# A nanobody against 3-hydroxyacyl-ACP dehydratase

The starting design is a nanobody (VHH) that sits against 3-hydroxyacyl-ACP dehydratase from Flavobacteriaceae, using all three of its CDR loops and part of its framework.

Target sequence: MKIPITNLADLKKLLPHREPMMMVDSLLDFSEGKATVGFTILKDNLFVANNEFSETGLIEHMAQAAALYTGYKNYADNLPAKEGFIASIKTVSIQHLPKVNAYLKTEVAIVYELMHLTTVKLSIFNGNFEIANAEMNLMLNVS

Starting design: EVQLVESGGGLVQAGGSLRLSCVASGIPLSGFSLAWYRQPPGNERDWVATIMLGLPLYADSVKGRFTVSRDNAKNTLYLQMNSLEPEDTATYYCWDEGAGIWGQGTLVTVSS

The two are predicted to dock like this:
Amino acid sequence: MKIPITNLADLKKLLPHREPMMMVDSLLDFSEGKATVGFTILKDNLFVANNEFSETGLIEHMAQAAALYTGYKNYADNLPAKEGFIASIKTVSIQHLPKVNAYLKTEVAIVYELMHLTTVKLSIFNGNFEIANAEMNLMLNVS
Amino acid sequence: EVQLVESGGGLVQAGGSLRLSCVASGIPLSGFSLAWYRQPPGNERDWVATIMLGLPLYADSVKGRFTVSRDNAKNTLYLQMNSLEPEDTATYYCWDEGAGIWGQGTLVTVSS
Repeated sequence: MKIPITNLADLKKLLPHREPMMMVDSLLDFSEGKATVGFTILKDNLFVANNEFSETGLIEHMAQAAALYTGYKNYADNLPAKEGFIASIKTVSIQHLPKVNAYLKTEVAIVYELMHLTTVKLSIFNGNFEIANAEMNLMLNVS
Repeated sequence: EVQLVESGGGLVQAGGSLRLSCVASGIPLSGFSLAWYRQPPGNERDWVATIMLGLPLYADSVKGRFTVSRDNAKNTLYLQMNSLEPEDTATYYCWDEGAGIWGQGTLVTVSS
């Protein structure tokens, strides 16, 4: 798979989520400890009401963006798929709820890694404006 | 040790009801997102229902007939399935998105 990944069939290889519960539609960029994830908010989206994408939708989108980073990293490293486990959602800050047809770009950045703990920062942009961010602690499910 | 175990599947006549349970052991169920998926025979896995931050969400095909709920004291996720149809025949899987864990599945067969 080549970046940018915009094909739904390829995204399904990287994520366990399925339509209509998919809240990402592209992997636009990937580099050491960083990724950019795209998402266009469509009118029929599960989290849309009154032309607006909900707070819960934004949180799910950020969780899926983190999962997409991890899924692609394992694919690129020729590692078996391993699902991360969200140990905690440390912070969530939402400044604005985006409207239908907004094109979101979400930056995923690794802030800290030690052993099985990975802290990621998610920053959602609509154009040049950051509309939401979160920090999440992830752990690999090691059995 | 850490696992999700589904139960409550079985054979039921169309129009009947079943209640599926998904018990987590080794960890508490995530407060973030818990879901039911199903895989009909010979088909891909489909989304059925999610409870996320207390908000239940349903696929159109099951809306009004199925209810997802959780009981934190019992560390259990439920799927109440009413007015069952043959098209509901599938293996039902519990998924804890926060924990990144799937159950082993429980088979539901709906006969006409």

Numbering runs sequentially along each chain and follows no antibody scheme. In the binder's CDR1, Phe32 rests on target Ala63, Ile86 and Ile89. CDR2 covers target Met21, Phe47, Thr56, Ile59 and Glu60, while CDR3 meets target Pro16, His17 and the loop from Glu83 to Ile86. The binder's framework adds contacts through Tyr37, Trp47 and Trp102.

All structures and binding outcomes here are computed predictions, with no experiment behind them.

## The CDR1 and CDR2 loops

Q: What is the predicted binding consequence of changing binder glycine 31 to serine?

A: None. Neither glycine nor serine makes a lasting contact with the target from this CDR1 position, which is consistent with the small polar side chain making little difference. The starting design remains the best so far.

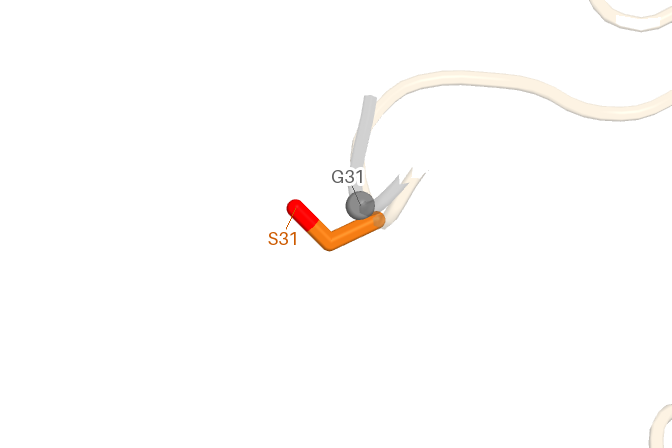
Binder glycine 31 to serine, with old in gray and new in orange; target residues, blue in close-ups, are too distant to appear here. The close-ups each come from a single predicted structure, whose polar contacts are dashed; a bond that most other predictions lack is treated as absent in the text.

Q: Does changing binder phenylalanine 32 to arginine reduce predicted affinity for the target?

A: Yes, it reduces it greatly. In CDR1, Phe32 lies against the nonpolar side chains of target Ala63, Ile86 and Ile89, whereas the arginine candidate cannot be placed reliably on the target. A charged group is probably a poor replacement for a ring on this greasy patch, and Phe32 stays.

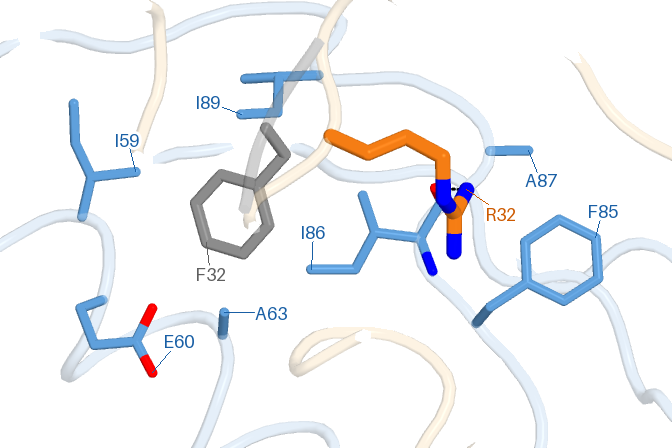
Binder phenylalanine 32 to arginine, with target residues including Ala63, Ile86 and Ile89.

Q: How is predicted binding affected by changing binder threonine 50 to arginine and leucine 57 to serine?

A: Very negatively. In CDR2, Thr50 touches target Met21 and Leu57 leans on target Phe47, but with both replaced no dependable binding position emerges. Arginine may crowd the methionine, and serine may leave the ring uncovered. The two effects cannot be separated, and neither substitution is kept.

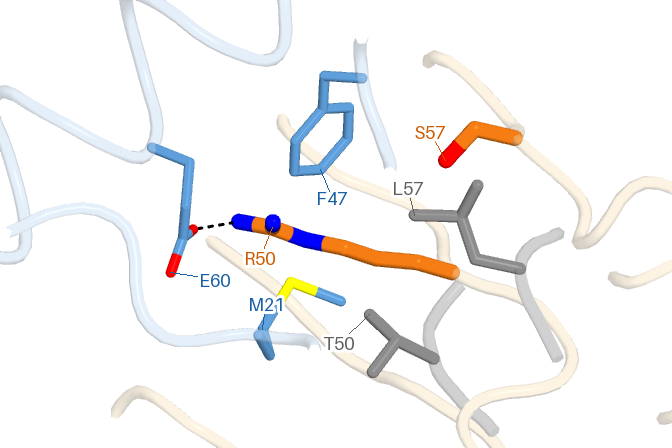
Binder threonine 50 to arginine and leucine 57 to serine, with target Met21, Phe47 and Glu60.

Q: If we change binder proline 28 to threonine and proline 56 to threonine, is the binder expected to hold on any differently?

A: Yes, it is expected to hold on better. Neither position 28 in CDR1 nor position 56 in CDR2 touches the target consistently, before or after, so the contacts do not explain the gain. Proline restricts the backbone, and replacing it may let a loop settle differently, though neither substitution can be credited alone. Both enter the best design so far.

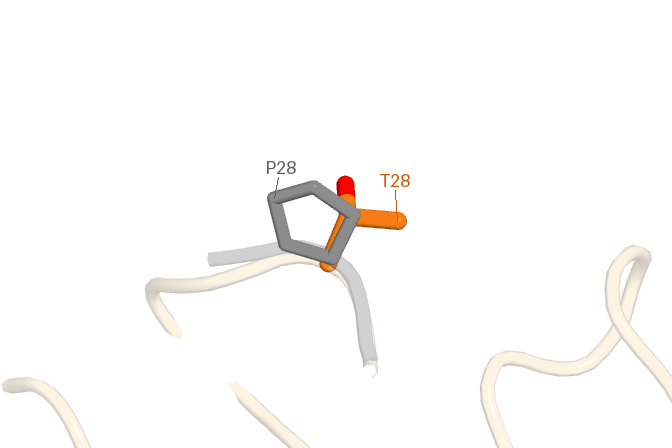
Binder proline 28 to threonine, with no target residue near enough to be drawn.

Q: With those two threonines in place, does glycine 31 to serine make this a better binder in the predictions?

A: Yes, it does, and Ser31 is carried forward. Position 31 still forms no stable contact, but its neighbor Phe32 now also reaches target Glu60. Serine may act indirectly by shaping CDR1. The same substitution is neutral in the starting design, so its value appears to depend on the surrounding sequence.

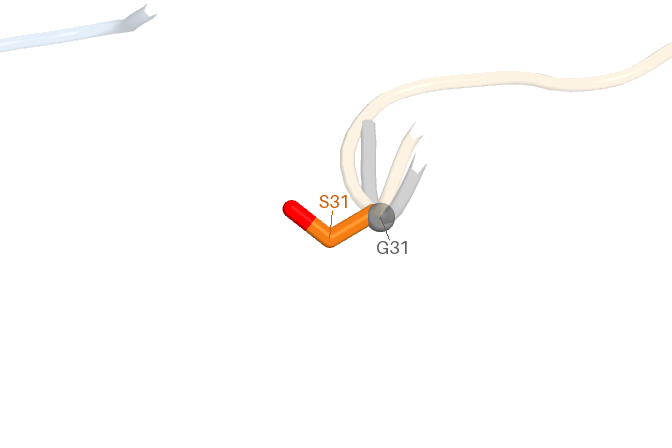
Binder glycine 31 to serine, with no target residue within drawing range.

## CDR3 and its partners in the other loops

Q: What is the predicted binding consequence of changing binder glycine 98 to arginine and alanine 99 to serine?

A: Decline. The drop is large, and the candidate is set aside. In CDR3 of the best design so far, Gly98 forms a backbone-to-backbone hydrogen bond with target Ile86, while Ala99 only grazes target Phe85 and Ile86. The candidate has no convincing bound arrangement. Arginine's charge may suit these nonpolar neighbors poorly, but the serine could also contribute.

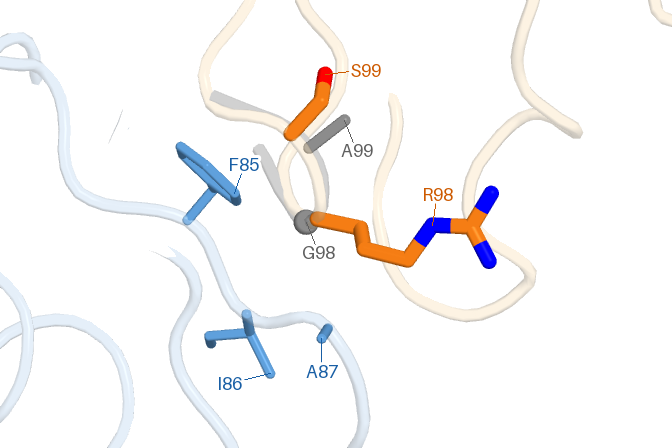
Binder glycine 98 to arginine and alanine 99 to serine, overlaid on the earlier design's pose beside target Phe85, Ile86 and Ala87.

Q: Does changing binder glutamate 97 to tyrosine, along with alanine 99 to serine, reduce predicted affinity?

A: Yes, it reduces it sharply. Glu97 lies against target His17 and hydrogen-bonds to it, despite sitting near the like charge of target Glu60. Tyrosine removes that repulsion, yet the candidate's placement becomes uncertain. Disturbing the histidine contact may cost more than removing the charge saves, although Ser99 again clouds the cause. Both substitutions are dropped.

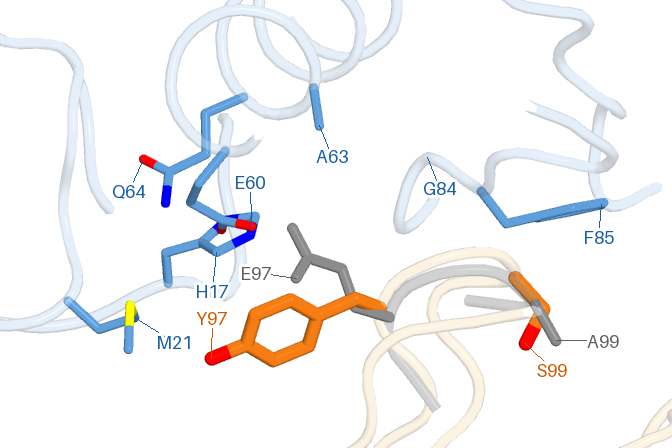
Binder glutamate 97 to tyrosine and alanine 99 to serine, laid onto the earlier design's pose near target His17, Glu60 and Phe85.

Q: How is modelled binding affected by changing binder phenylalanine 32 to serine and glycine 98 to glutamate?

A: Negatively, by a wide margin. Phe32 at this stage touches target Ile59, Glu60, Ala63, Ile86 and Ile89, and Gly98 bonds to the backbone of that same Ile86. The candidate finds no trustworthy fit and is discarded. Removing the ring, adding a charge beside its largely nonpolar patch, or both could be responsible.

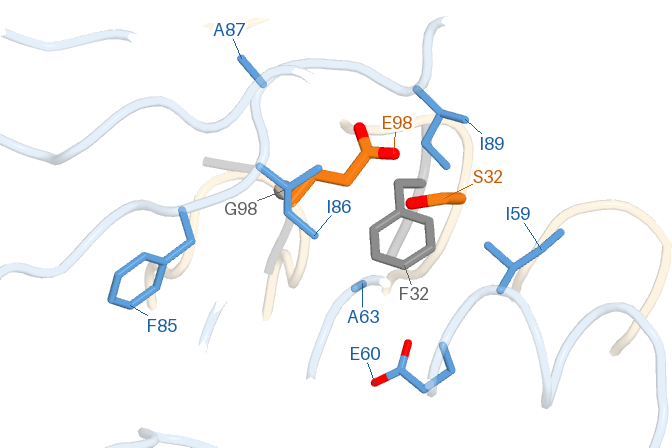
Binder phenylalanine 32 to serine and glycine 98 to glutamate, with target residues including Ile59, Ala63, Ile86 and Ile89.

Q: If we change binder methionine 52 to lysine, is the binder predicted to hold on any differently?

A: Yes, it is predicted to lose much of its hold. Met52 in CDR2 nestles against target Phe47, Thr56 and Glu60. Lysine could in principle pair with that glutamate, but no reliable complex is predicted. The site seems to prefer an uncharged, hydrophobic side chain, and Met52 stays in the best design so far.

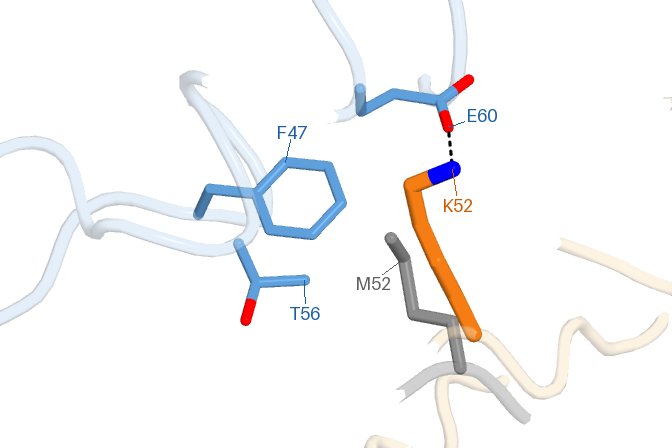
Binder methionine 52 to lysine, with target Phe47, Thr56 and Glu60.

Q: Does changing binder glutamate 97 to alanine and alanine 99 to serine give a better predicted binder?

A: No, a far worse one, which is not kept. Alanine cannot reproduce the side-chain hydrogen bonding that Glu97 offers target His17, and how the candidate would sit is unclear. Both a large and a small replacement now point to a need for glutamate. Each comes with Ser99, however, so that lightly contacting position cannot be cleared of blame.

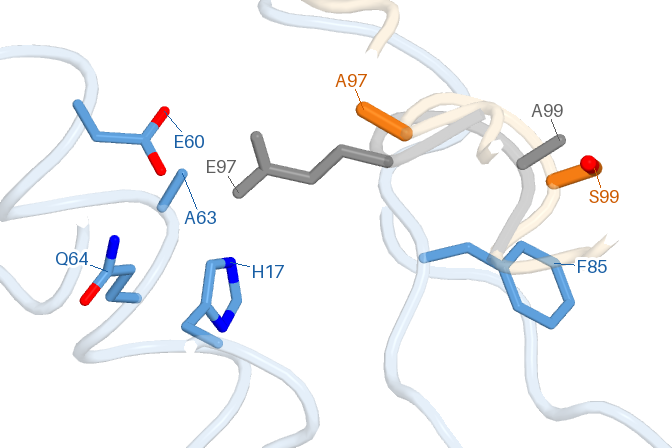
Binder glutamate 97 to alanine and alanine 99 to serine, superimposed on the earlier design's pose near target His17, Glu60 and Phe85.

Q: What is the computed binding consequence of changing binder glycine 98 to phenylalanine?

A: Improvement. Phe98 keeps the backbone hydrogen bond to target Ile86 and adds packing against target Ala63, Ile86 and Ile89. Elsewhere, binder Leu57 gains target Met21, while binder Phe32 loses target Ala63 and binder Leu53 loses target Ile59. Covering nonpolar surface where glycine has no side chain plausibly outweighs those losses. Phe98 joins the best design so far.

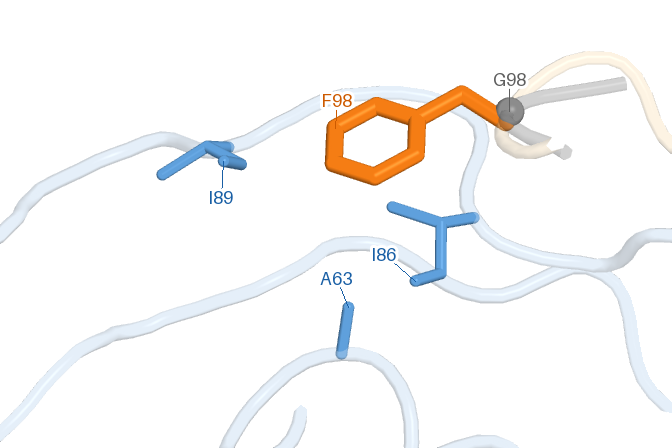
Binder glycine 98 to phenylalanine, with target Ala63, Ile86 and Ile89.

## Around target Glu60

Q: Does changing binder methionine 52 to isoleucine reduce predicted affinity?

A: No, it raises it, and Ile52 is carried forward. By now Met52 touches only target Phe47 and Thr56. Isoleucine keeps both and recovers contact with target Glu60, while binder Phe98 gives up target Ala63. Unlike lysine, isoleucine preserves the position's hydrophobic character, and its stiffer, branched shape may fit more snugly than methionine.

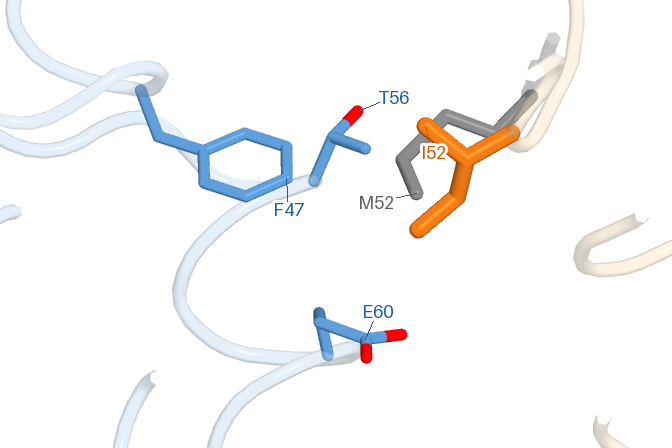
Binder methionine 52 to isoleucine, with target Phe47, Thr56 and Glu60.

Q: How is predicted binding affected by changing binder glutamate 97 to aspartate?

A: Negatively, and severely so. Asp97 loses both the hydrogen bond and the packing with target His17, yet stays near the negative charge of target Glu60. Binder Trp95 also loses that histidine. A new backbone hydrogen bond from Asp97 to target Ile86 and a contact between binder Phe98 and target Ala87 do not compensate. Aspartate has the same charge but is one carbon shorter, so reach is probably what matters. Glu97 stays.

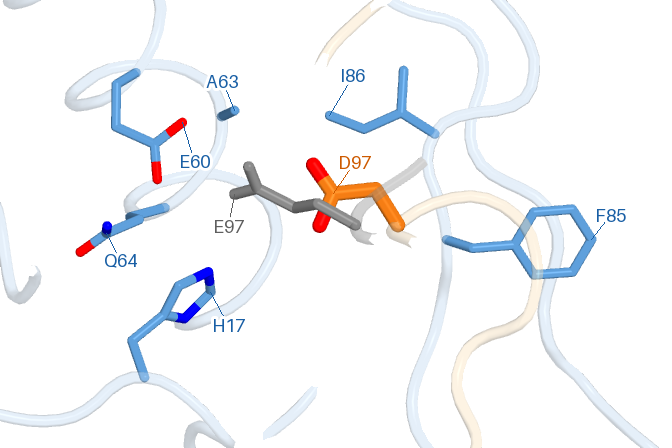
Binder glutamate 97 to aspartate, with target residues including His17, Glu60 and Ile86.

## The nonpolar patches at target Ile86 and Phe47

Q: If we change binder phenylalanine 98 to valine, is the binder expected to hold on any differently?

A: Not really; the prediction is about the same as before. Phe98 now lies against target Ile86, Ser88 and Ile89 and bonds to the Ile86 backbone. Valine touches target Ile86 and Ala87 without that bond. This suggests that nonpolar contact here can serve without an aromatic ring. The best design so far retains Phe98.

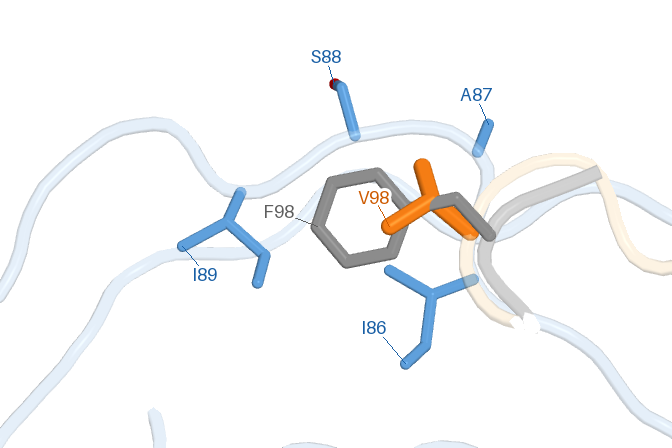
Binder phenylalanine 98 to valine, with target Ile86, Ala87, Ser88 and Ile89.

Q: Does changing binder leucine 57 to isoleucine make this a better binder in the predictions?

A: No, a worse one. Leu57 in CDR2 rests on target Met21 and Phe47, and isoleucine keeps both while adding target Leu46, so the contacts do not account for the decline. Branching nearer the backbone may fit the loop less comfortably. Leu57 stays.

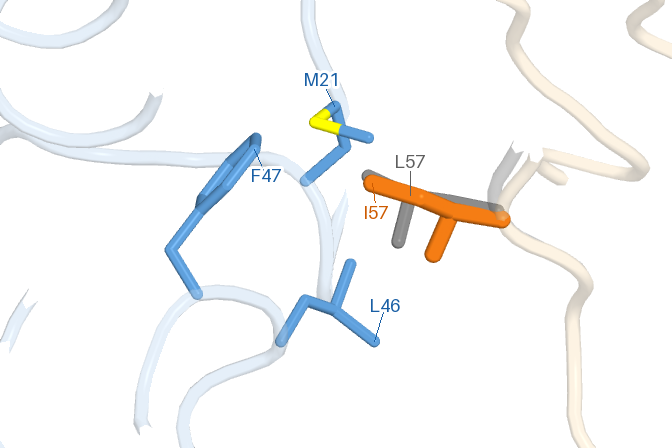
Binder leucine 57 to isoleucine, with target Met21, Leu46 and Phe47.

## The whole interface

The best design overall carries proline 28 to threonine, glycine 31 to serine, methionine 52 to isoleucine, proline 56 to threonine and glycine 98 to phenylalanine. Its predicted binding is far better than that of the starting design, and its interface is modelled with confidence.

Final design: EVQLVESGGGLVQAGGSLRLSCVASGITLSSFSLAWYRQPPGNERDWVATIILGLTLYADSVKGRFTVSRDNAKNTLYLQMNSLEPEDTATYYCWDEFAGIWGQGTLVTVSS

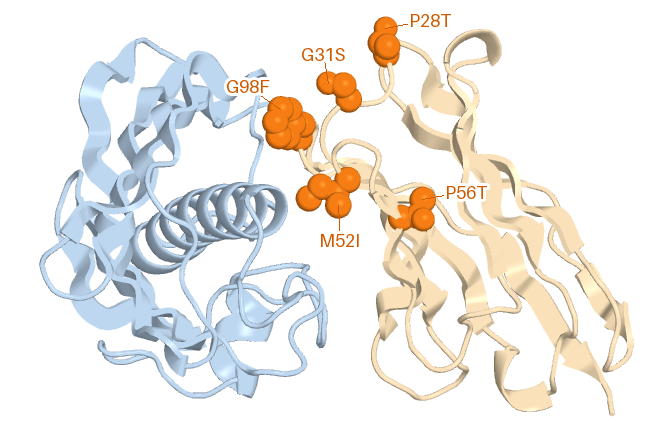
The final complex, with the target pale blue, the binder pale orange and the side chains that differ from the start as orange spheres.

Against this target, the predictions favor hydrophobic side chains on two patches. Binder Phe32 and Phe98 together cover target Ile59, Ala63, Ile86 and Ile89, with valine about as good at 98. Binder Ile52 and Leu57, joined by Trp47, Thr50 and Leu55, cover the surface around target Met21 and Phe47.

They also favor a full-length glutamate at binder position 97 to reach target His17. The binder's Trp95 and Trp102 hydrogen-bond to target Glu83 and its Tyr37 rests on target Arg18, though no candidate tests these. Away from direct contact, the favored binder loops combine Thr28 and Thr56 with Ser31.

The predictions disfavor arginine at binder position 32, lysine at 52, aspartate at 97 and, less strongly, isoleucine at 57. Charges at 50 or 98 and serine at 32, 57 or 99 are also suspect, but appear only in paired substitutions.